Biochemist: The target is a DUF2283 domain-containing protein from Methanobrevibacter: MRENDSQEVIYRYDYLSDTLGIKVTRNFKYDETIEMDDGILLDFDTDGIPVSLEILDASKRFDLDNGSLKNIICLKADICVDKKLISINATIGVLIDDIENKQIFQSHASNYAKIPEISTQLALA

The starting antibody Fv, numbered sequentially along each chain, is: VH: QVQLQESGPGLVKPSQTLSLTCSFSGFSDLLSFFSLGWIRQPSGKGLEWLAHIDDFNNPNYNPSLKSRLTISKDTSKNQVSLKITSVTAADTAVYFCAHWMQHVRIFDYWGQGTLVTVSS VL: DIQMTQSTSSLSASVGDRVTITCRASQSVSNLVNWYQQKPGKAVKLLIYYSKRLLSGVPSRFSGSGSGTDYTLTISSLQQEDFATYFCQQSLKVLYTFGQGTKLEIK

The predicted pose of the binder on its target:
């Protein structure tokens, strides 16, 4: 299994679509999108490295208001691709009344596209 | 507020180069996630994607038109430009600038469009 | 290249009608289908993305459905302002192909 170091990301919350986008800060050549669980999209570059994550219906999924999603203070997503399965384990932290509130989510998909095995982390700097 | 406005020549003669400009605003806090693209519509016909350019200035072109197309972005002027060489009457259309969100793969904001007619 | 076919080029309907517009992809597009509304002299508007997600601010009478190759846009109770041309689009692969459009006309 290939391992890739933690990749620095930026994020954008789009109010109109209620979508949280997360992407690496490095330049990459997009290759393929995998639909994870309903409403979660994972993008890979041409080397099979995860480079971006899109979470649809984000305010409903995390039970957070739209304002909180514009001010994320912590974001880490561990992504593991093995021969049969793609897994995401992620934490998103926001401040509510000066207290960090963390939401954890997990998502899975079949590795039907036969993406090469890799383990990596996406994280805010 | 996101705003897109196309500017073009209105009338172009066959064999000339068509130059289009899109002025954009309202994206300043989101520059790293935006792409701008060009879509055209001949009169009474459907929509055809031409090109878009991402936040790293990587262009992506409609393969059937790639040899004639050049897209570029001038961030200091908040403008994206498209050039189409060797135009014919088949290039007569309304040309739209549109904002592409790569991660959701949508054109979420469109300009009003500008008509370009290719005629002798 | 992925083709998107809207078999009906125009529909006539009355205010209050339920209207369904269909779109077929030449291959599976993994629910990466968008629906757009175009009125003469107006900017094109996105209505629905990811086959069924309603963009904020779009009236709830609009809905999308489908999977694989077959997708639909439904207007549950047609309003005067809904007379327009509607385009589907696959957003999986270049060319990000649009359907030919379905013009919805007042009866």
């Amino acid at each position: 299994m290939r391992e890739n170091d933690s990749q620095e990301v930026i994020y954008r919350y789009d109010y109109l679509s209620d979508t949280l986008g997360i992407k690496v800060t490095r330049n990459f050549k997009y290759d393929e999108t995998i639909e994870m669980d309903d409403g979660i999209l994972l993008d890979f570059d041409t080397d099979g490295i995860p480079v971006s994550l899109e979470i649809l219906d984000a305010s409903k999924r995390f039970d957070l208001d739209n304002g909180s999603l514009k001010n994320i203070i912590c974001l880490k997503a561990d992504i593991c691709v093995d021969k049969k399965l793609i897994s995401i384990n992620a934490t998103i932290g926001v401040l509510i009344d000066d207290i960090e509130n963390k939401q954890i989510f997990q998502s899975h998909a079949s590795n039907y596209a036969k993406i090469p095995e890799i383990s990596t982390q996406l994280a805010l700097a | 507020q996101v705003q897109l406005q196309e500017s073009g020549p209105g009338l172009v003669k066959p064999s000339q180069t068509l130059s289009l400009t899109c002025s954009f605003s309202g994206f300043s806090d989101l520059l790293s996630f935006f792409s701008l693209g060009w879509i055209r519509q001949p009169s009474g016909k459907g929509l055809e994607w031409l090109a878009h350019i991402d936040d790293f200035n990587n262009p992506n072109y409609n393969p059937s038109l790639k040899s004639r197309l050049t897209i570029s972005k001038d961030t200091s002027k908040n403008q994206v430009s498209l050039k189409i060489t060797s135009v014919t009457a088949a290039d007569t259309a309304v040309y739209f600038c549109a904002h592409w969100m790569q991660h959701v793969r949508i054109f979420d904001y469109w300009g009003q469009g500008t008509l370009v007619t290719v005629s002798s | 290249d992925i083709q998107m076919t809207q078999s009906t080029s125009s529909l006539s309907a009355s205010v209050g009608d339920r209207v369904t517009i269909t779109c077929r992809a030449s291959q599976s597009v993994s629910n990466l289908v968008n629906w757009y509304q175009q009125k003469p002299g107006k900017a094109v508007k996105l209505l629905i993305y990811y086959s069924k997600r309603l963009l904020s601010g779009v009236p709830s009478r609009f809905s999308g459905s489908g999977s694989g190759t077959d997708y639909t846009l439904t207007i549950s109770s047609l309003q005067q302002e809904d007379f327009a041309t509607y385009f589907c689009q696959q957003s999986l692969k270049v060319l990000y192909t649009f359907g030919q459009g379905t013009k919805l006309e007042i009866k």

Where do they meet?

Structural biologist: Along the target's strands and adjoining loops. I label antibody residues VH or VL; unlabelled residues are the target's. VH Phe33 lies across Ile10 to Arg12 and Gly21 to Lys23, while VL Tyr50 and VL Arg53 meet an acidic patch of Glu35, Asp38 and Asp57. All structures and effects here are computed predictions, untested by experiment.

Biochemist: What happens with VH F33S and VL Y49K?

Structural biologist: They are expected to hurt badly, leaving no reliable binding pose. Serine cannot cover the strands as phenylalanine does, and VL Tyr49 normally packs against Ser17 and hydrogen-bonds to its backbone. Either loss could matter.

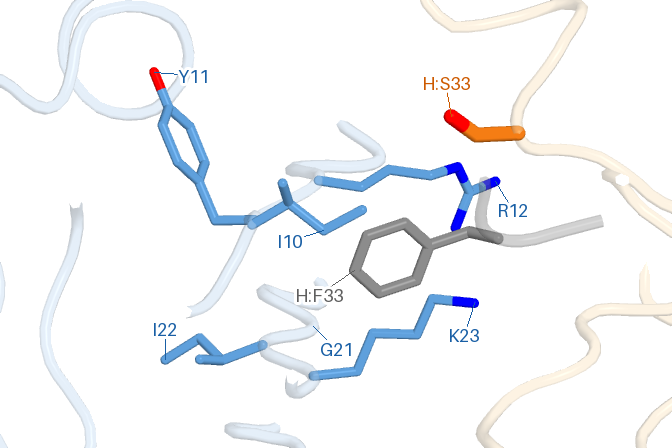
VH F33S beside target Ile10, Arg12 and Lys23, with the old side chain gray, the new orange and target residues blue. The close-ups each come from a single predicted structure, whose polar contacts are dashed; the text goes by what most predictions agree on, which may be fewer bonds.

Biochemist: And VH V104H with VL R53K?

Structural biologist: This mutant is predicted to destabilize the complex. The histidine keeps valine's Thr19 contact and adds Asp14 and a backbone hydrogen bond to Glu54. However, lysine retains only the Asp57 salt bridge, losing arginine's Asp38 bridge and Leu56 packing, which may outweigh those gains.

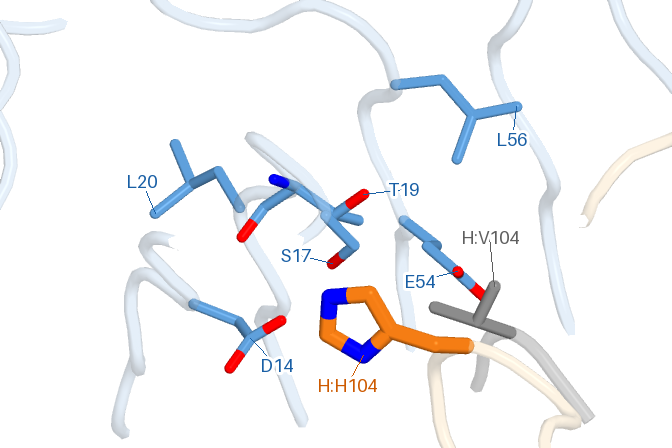
VH V104H near target Asp14, Thr19 and Glu54.

Biochemist: What about VH L30I and VH F33Y?

Structural biologist: Strong destabilization is predicted, and the antibody cannot be placed confidently. In the parent, the best design so far, VH Leu30 rests on Arg12. Isoleucine's branching or tyrosine's hydroxyl may fit poorly against these strands.

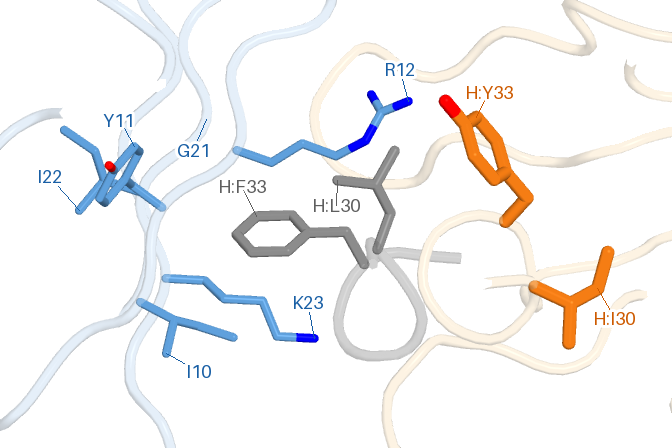
VH L30I and VH F33Y, overlaid on the parent's pose, near target Ile10, Arg12 and Lys23.

Biochemist: And VH F33W alone?

Structural biologist: That is expected to help, and it becomes the parent. Tryptophan touches the same residues as phenylalanine. Its larger ring probably covers them more fully, particularly over Gly21, where the absence of a side chain leaves room.

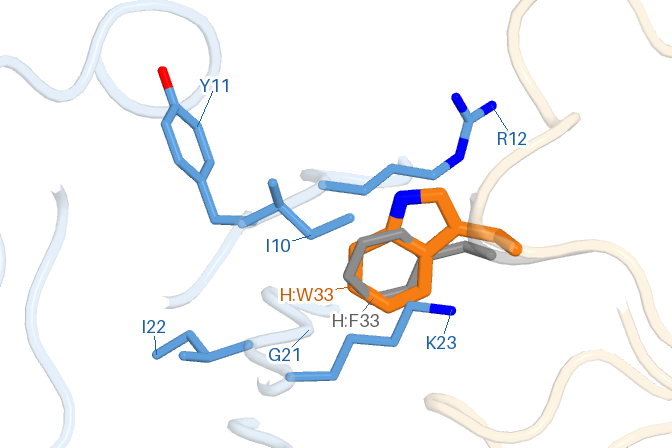
VH F33W with target Ile10 to Arg12 and Gly21 to Lys23.

Biochemist: How does VH W33Y with VH F56Y fare?

Structural biologist: It is expected to hurt severely, with no dependable pose. It alters both the strand-covering ring and VH Phe56, which lies against Arg26 and Asn27. Both mutants containing VH Tyr33 fare badly, suggesting the hydroxyl is unwelcome, though neither isolates it.

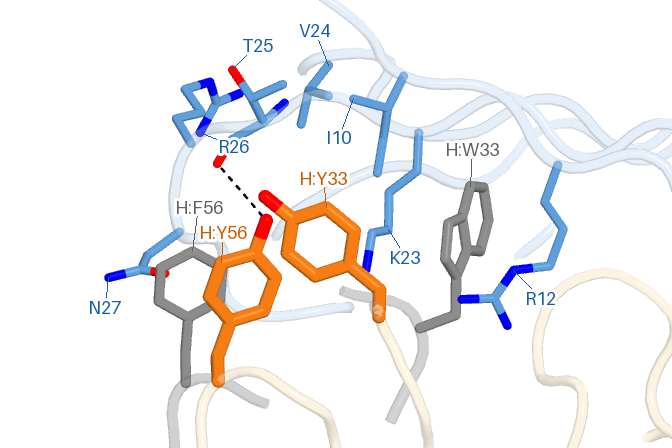
VH W33Y and VH F56Y near target Arg12, Lys23, Arg26 and Asn27.

Biochemist: What of VH R105V with VL L32W?

Structural biologist: The pair is predicted to destabilize the complex greatly. Valine gives up arginine's hydrogen bonds to Tyr30 and Thr33 and its Asp43 salt bridge. Tryptophan keeps leucine's Leu41 contact and adds Thr33, but the antibody shifts. Lost charge or added bulk could be responsible.

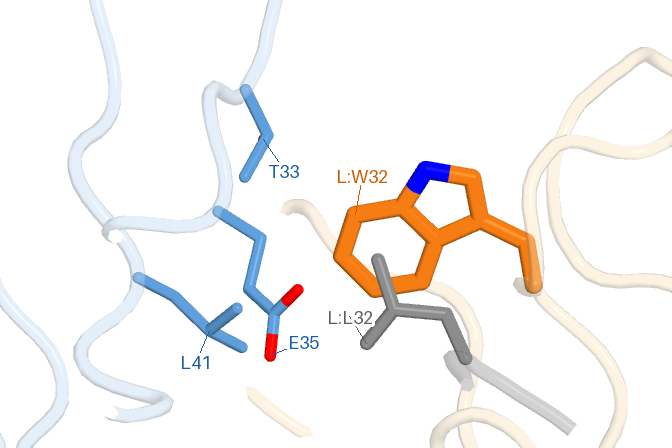
VL L32W beside target Thr33, Glu35 and Leu41.

Biochemist: And VL S30H?

Structural biologist: Essentially no change is predicted, so the parent stays. Histidine touches Glu35 as serine does and also reaches Tyr112, apparently to little benefit.

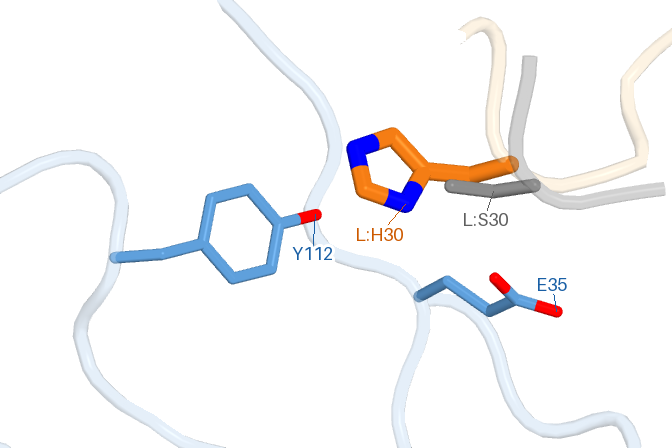
VL S30H with target Glu35 and Tyr112.

Biochemist: What do VH F56S and VL L55Y do?

Structural biologist: They are expected to hurt. Serine loses the ring's packing against Arg26 and Asn27, and the VH Asn58 hydrogen bond to Asn27 disappears. Tyrosine keeps leucine's contacts with Leu16 and Ser17. Meanwhile VL Arg53 comes close to Arg61, possibly adding repulsion.

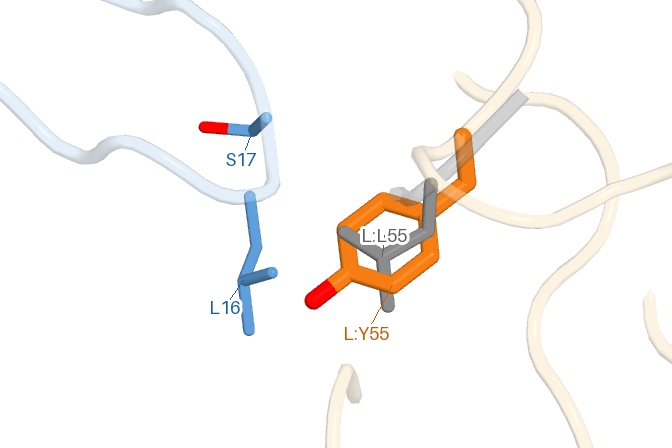
VL L55Y beside target Leu16 and Ser17.

Biochemist: How about VH R105K with VL N31R?

Structural biologist: Together they are predicted to stabilize the complex, and both carry forward. Lysine trades arginine's hydrogen bonds for packing against Thr33 and Leu41, and bridges Glu54 as well as Asp43. Where asparagine only grazes Glu35, VL Arg31 forms salt bridges with Glu35 and Asp38. Both plausibly suit this acidic surface.

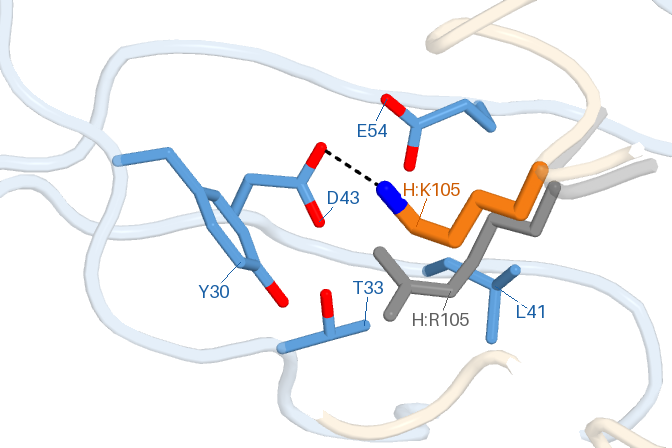
VH R105K among target Thr33, Leu41, Asp43 and Glu54.

Biochemist: And VH D29L, VL L32F and VL L92G together?

Structural biologist: A large destabilization is expected, with no trustworthy pose. In the parent, VH Asp29 forms a salt bridge with Arg12, VL Leu32 contacts Leu41, and the VL Leu92 backbone hydrogen-bonds to Tyr30. Lost charge, aromatic bulk or glycine's flexibility might each contribute.

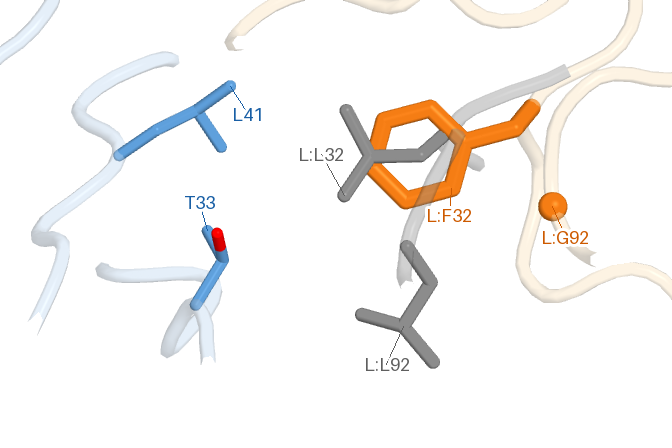
VL L32F and VL L92G near target Thr33 and Leu41.

Biochemist: What about VH S32D with VH F56L?

Structural biologist: This mutant is expected to hurt. Aspartate keeps the backbone hydrogen bond to Lys23 and adds Ile10, but leucine retains Asn27 without Arg26. Salt bridges from VH Asp29 to Arg12 and VH Lys105 to Glu54 also vanish, so the cost may be widely spread.

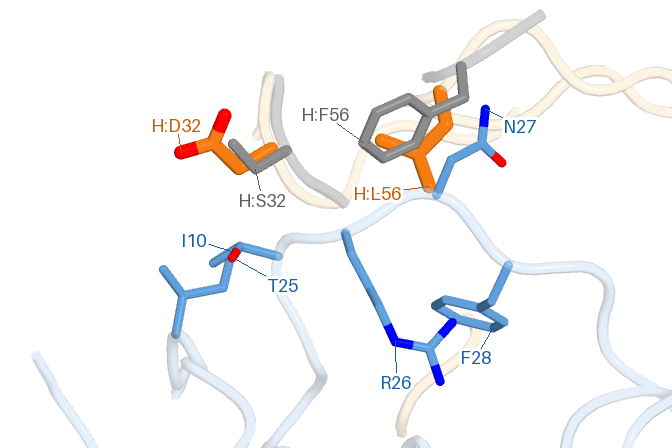
VH S32D and VH F56L with target Ile10, Arg26 and Asn27.

Biochemist: And VL S30G, VL V94L and VL Y96W?

Structural biologist: The combination is expected to help and becomes the parent. Tryptophan reaches Tyr30, whereas the tyrosine it replaces has no consistent contact. Glycine and leucine only brush Glu35 and Tyr30, respectively, loosening existing contacts, and VL Arg31 swaps its Glu35 salt bridge for a backbone hydrogen bond. The aromatic packing is a plausible explanation, but no mutant isolates it.

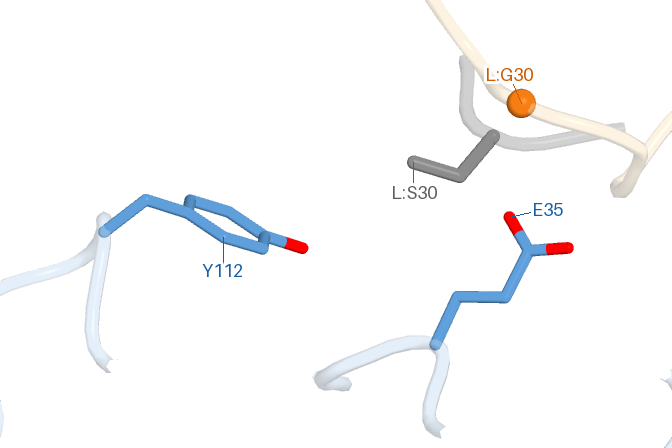
VL S30G near target Glu35 and Tyr112.

Biochemist: What follows from VH W33E, VH M101K and VL Y50W?

Structural biologist: They are predicted to destabilize the complex sharply. Glutamate keeps only Arg12 from tryptophan's broad footprint. VL Trp50 contacts Leu41 and Leu56 but lacks tyrosine's hydrogen bonds to Glu35 and the Gly39 backbone. Lysine turns a marginal Asp14 contact into a salt bridge, apparently too little compensation.

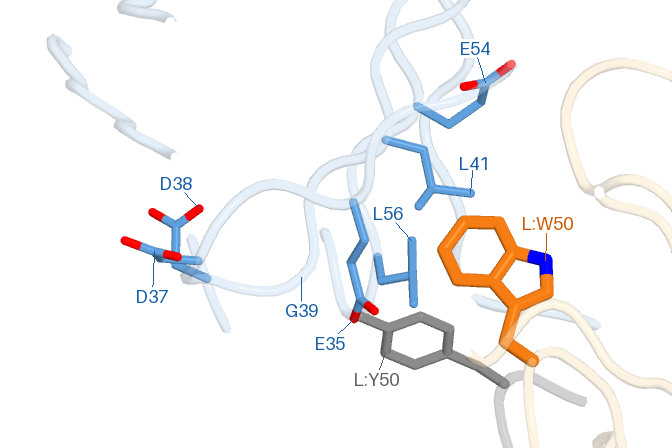
VL Y50W among target Glu35, Gly39, Leu41 and Leu56.

Biochemist: How about VH N58V with VL L92A?

Structural biologist: Stabilization is predicted, and both substitutions are kept. Valine replaces an Asn27 hydrogen bond with packing against Asn27 and Lys29, while VH Phe56 gains Lys23, Thr25 and Phe28. Alanine preserves the backbone bond to Tyr30 and adds one to the Thr33 backbone, perhaps because a smaller side chain allows closer approach. Some VH contacts with Arg12, Thr19 and Lys23 are lost.

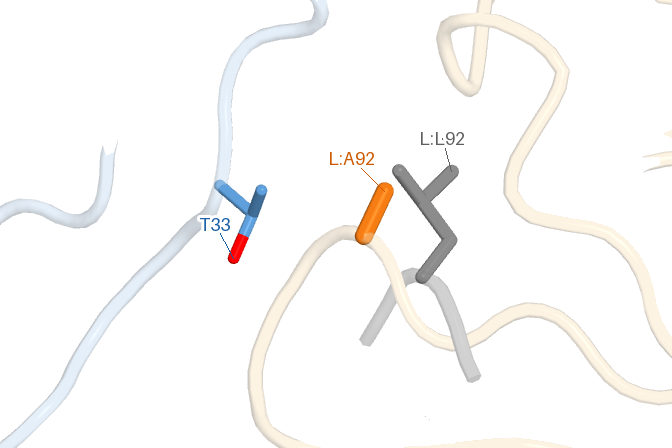
VL L92A beside target Thr33.

Biochemist: And VH H103I?

Structural biologist: It is expected to be neutral and is not adopted. Isoleucine still touches Arg12 and Thr19 but loses histidine's Thr19 hydrogen bond and its Leu20 and Gly21 contacts. New packing by VH Met101 and VH Val104 may compensate.

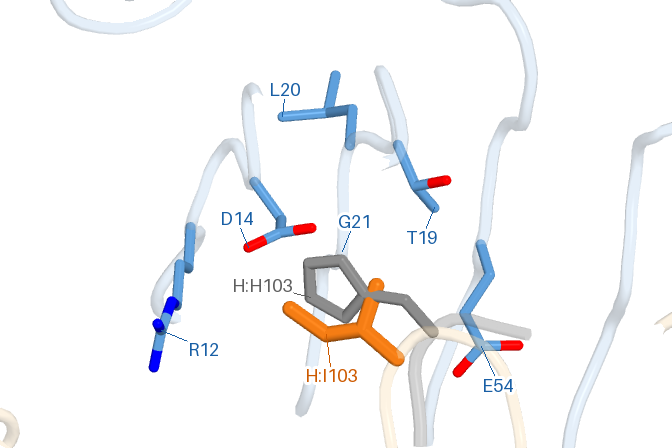
VH H103I near target Arg12, Thr19, Leu20 and Gly21.

Biochemist: What does VL K93Q do?

Structural biologist: Predicted stability hardly moves, so lysine stays. Glutamine still lies against Glu32 but gives up salt bridges with Asp31 and Glu32, suggesting these contribute little.

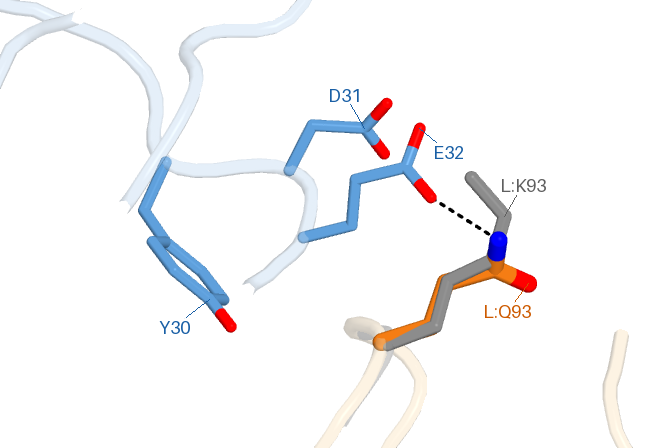
VL K93Q with target Tyr30, Asp31 and Glu32.

Biochemist: And VH L31N with VL L94Y?

Structural biologist: The pair is expected neither to help nor to hurt, and the parent stands. Asparagine trades Tyr15 and Leu16 packing for Arg12 contact and hydrogen bonds to Tyr13 and Asp14. Tyrosine keeps leucine's contacts and adds packing against Asp31. VH Asp55 switches from Lys23 to Arg12, and VH Phe56 loses Thr25 and Asn27, so gains and losses may cancel.

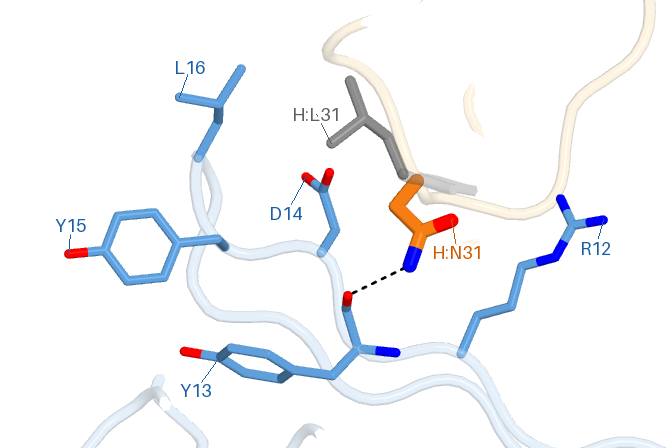
VH L31N alongside target Arg12 to Leu16.

Biochemist: Which design is best overall?

Structural biologist: The one carrying VH F33W, N58V and R105K with VL S30G, N31R, L92A, V94L and Y96W. Its complex is confidently modelled and predicted to be far more stable than the starting one: VH: QVQLQESGPGLVKPSQTLSLTCSFSGFSDLLSWFSLGWIRQPSGKGLEWLAHIDDFNVPNYNPSLKSRLTISKDTSKNQVSLKITSVTAADTAVYFCAHWMQHVKIFDYWGQGTLVTVSS VL: DIQMTQSTSSLSASVGDRVTITCRASQSVGRLVNWYQQKPGKAVKLLIYYSKRLLSGVPSRFSGSGSGTDYTLTISSLQQEDFATYFCQQSAKLLWTFGQGTKLEIK

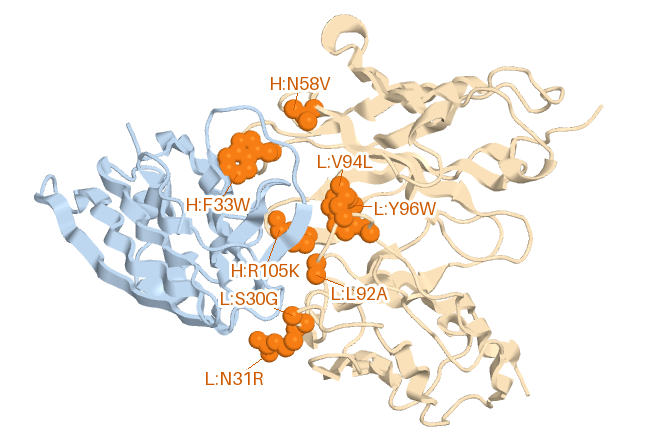
The final complex, with the target pale blue, the antibody pale orange and side chains that differ from the start as orange spheres.

Biochemist: So what does this target want from a binder?

Structural biologist: The predictions favor a broad aromatic ring over the strands around Gly21, with tryptophan at VH 33 the only gain traced to a single substitution. They favor positive charges facing the acidic surface: VH Lys105 at Asp43 and Glu54, VL Arg31 at Glu35 and Asp38, and VL Arg53 at Asp38 and Asp57. Around these sit VH Phe56 and VH Val58 on the Asn27 loop, VL Trp96 against Tyr30, a hydrogen-bonding VL Tyr50 and a compact VL Ala92.

They disfavor serine, glutamate or tyrosine at VH 33, shrinking VH Phe56, removing the charge at VH 105 and aromatic bulk at VL 32, although all those warnings come from combined substitutions. VH 31, VH 103, VL 30, VL 93 and VL 94 appear more tolerant, and an extra contact there need not improve predicted binding.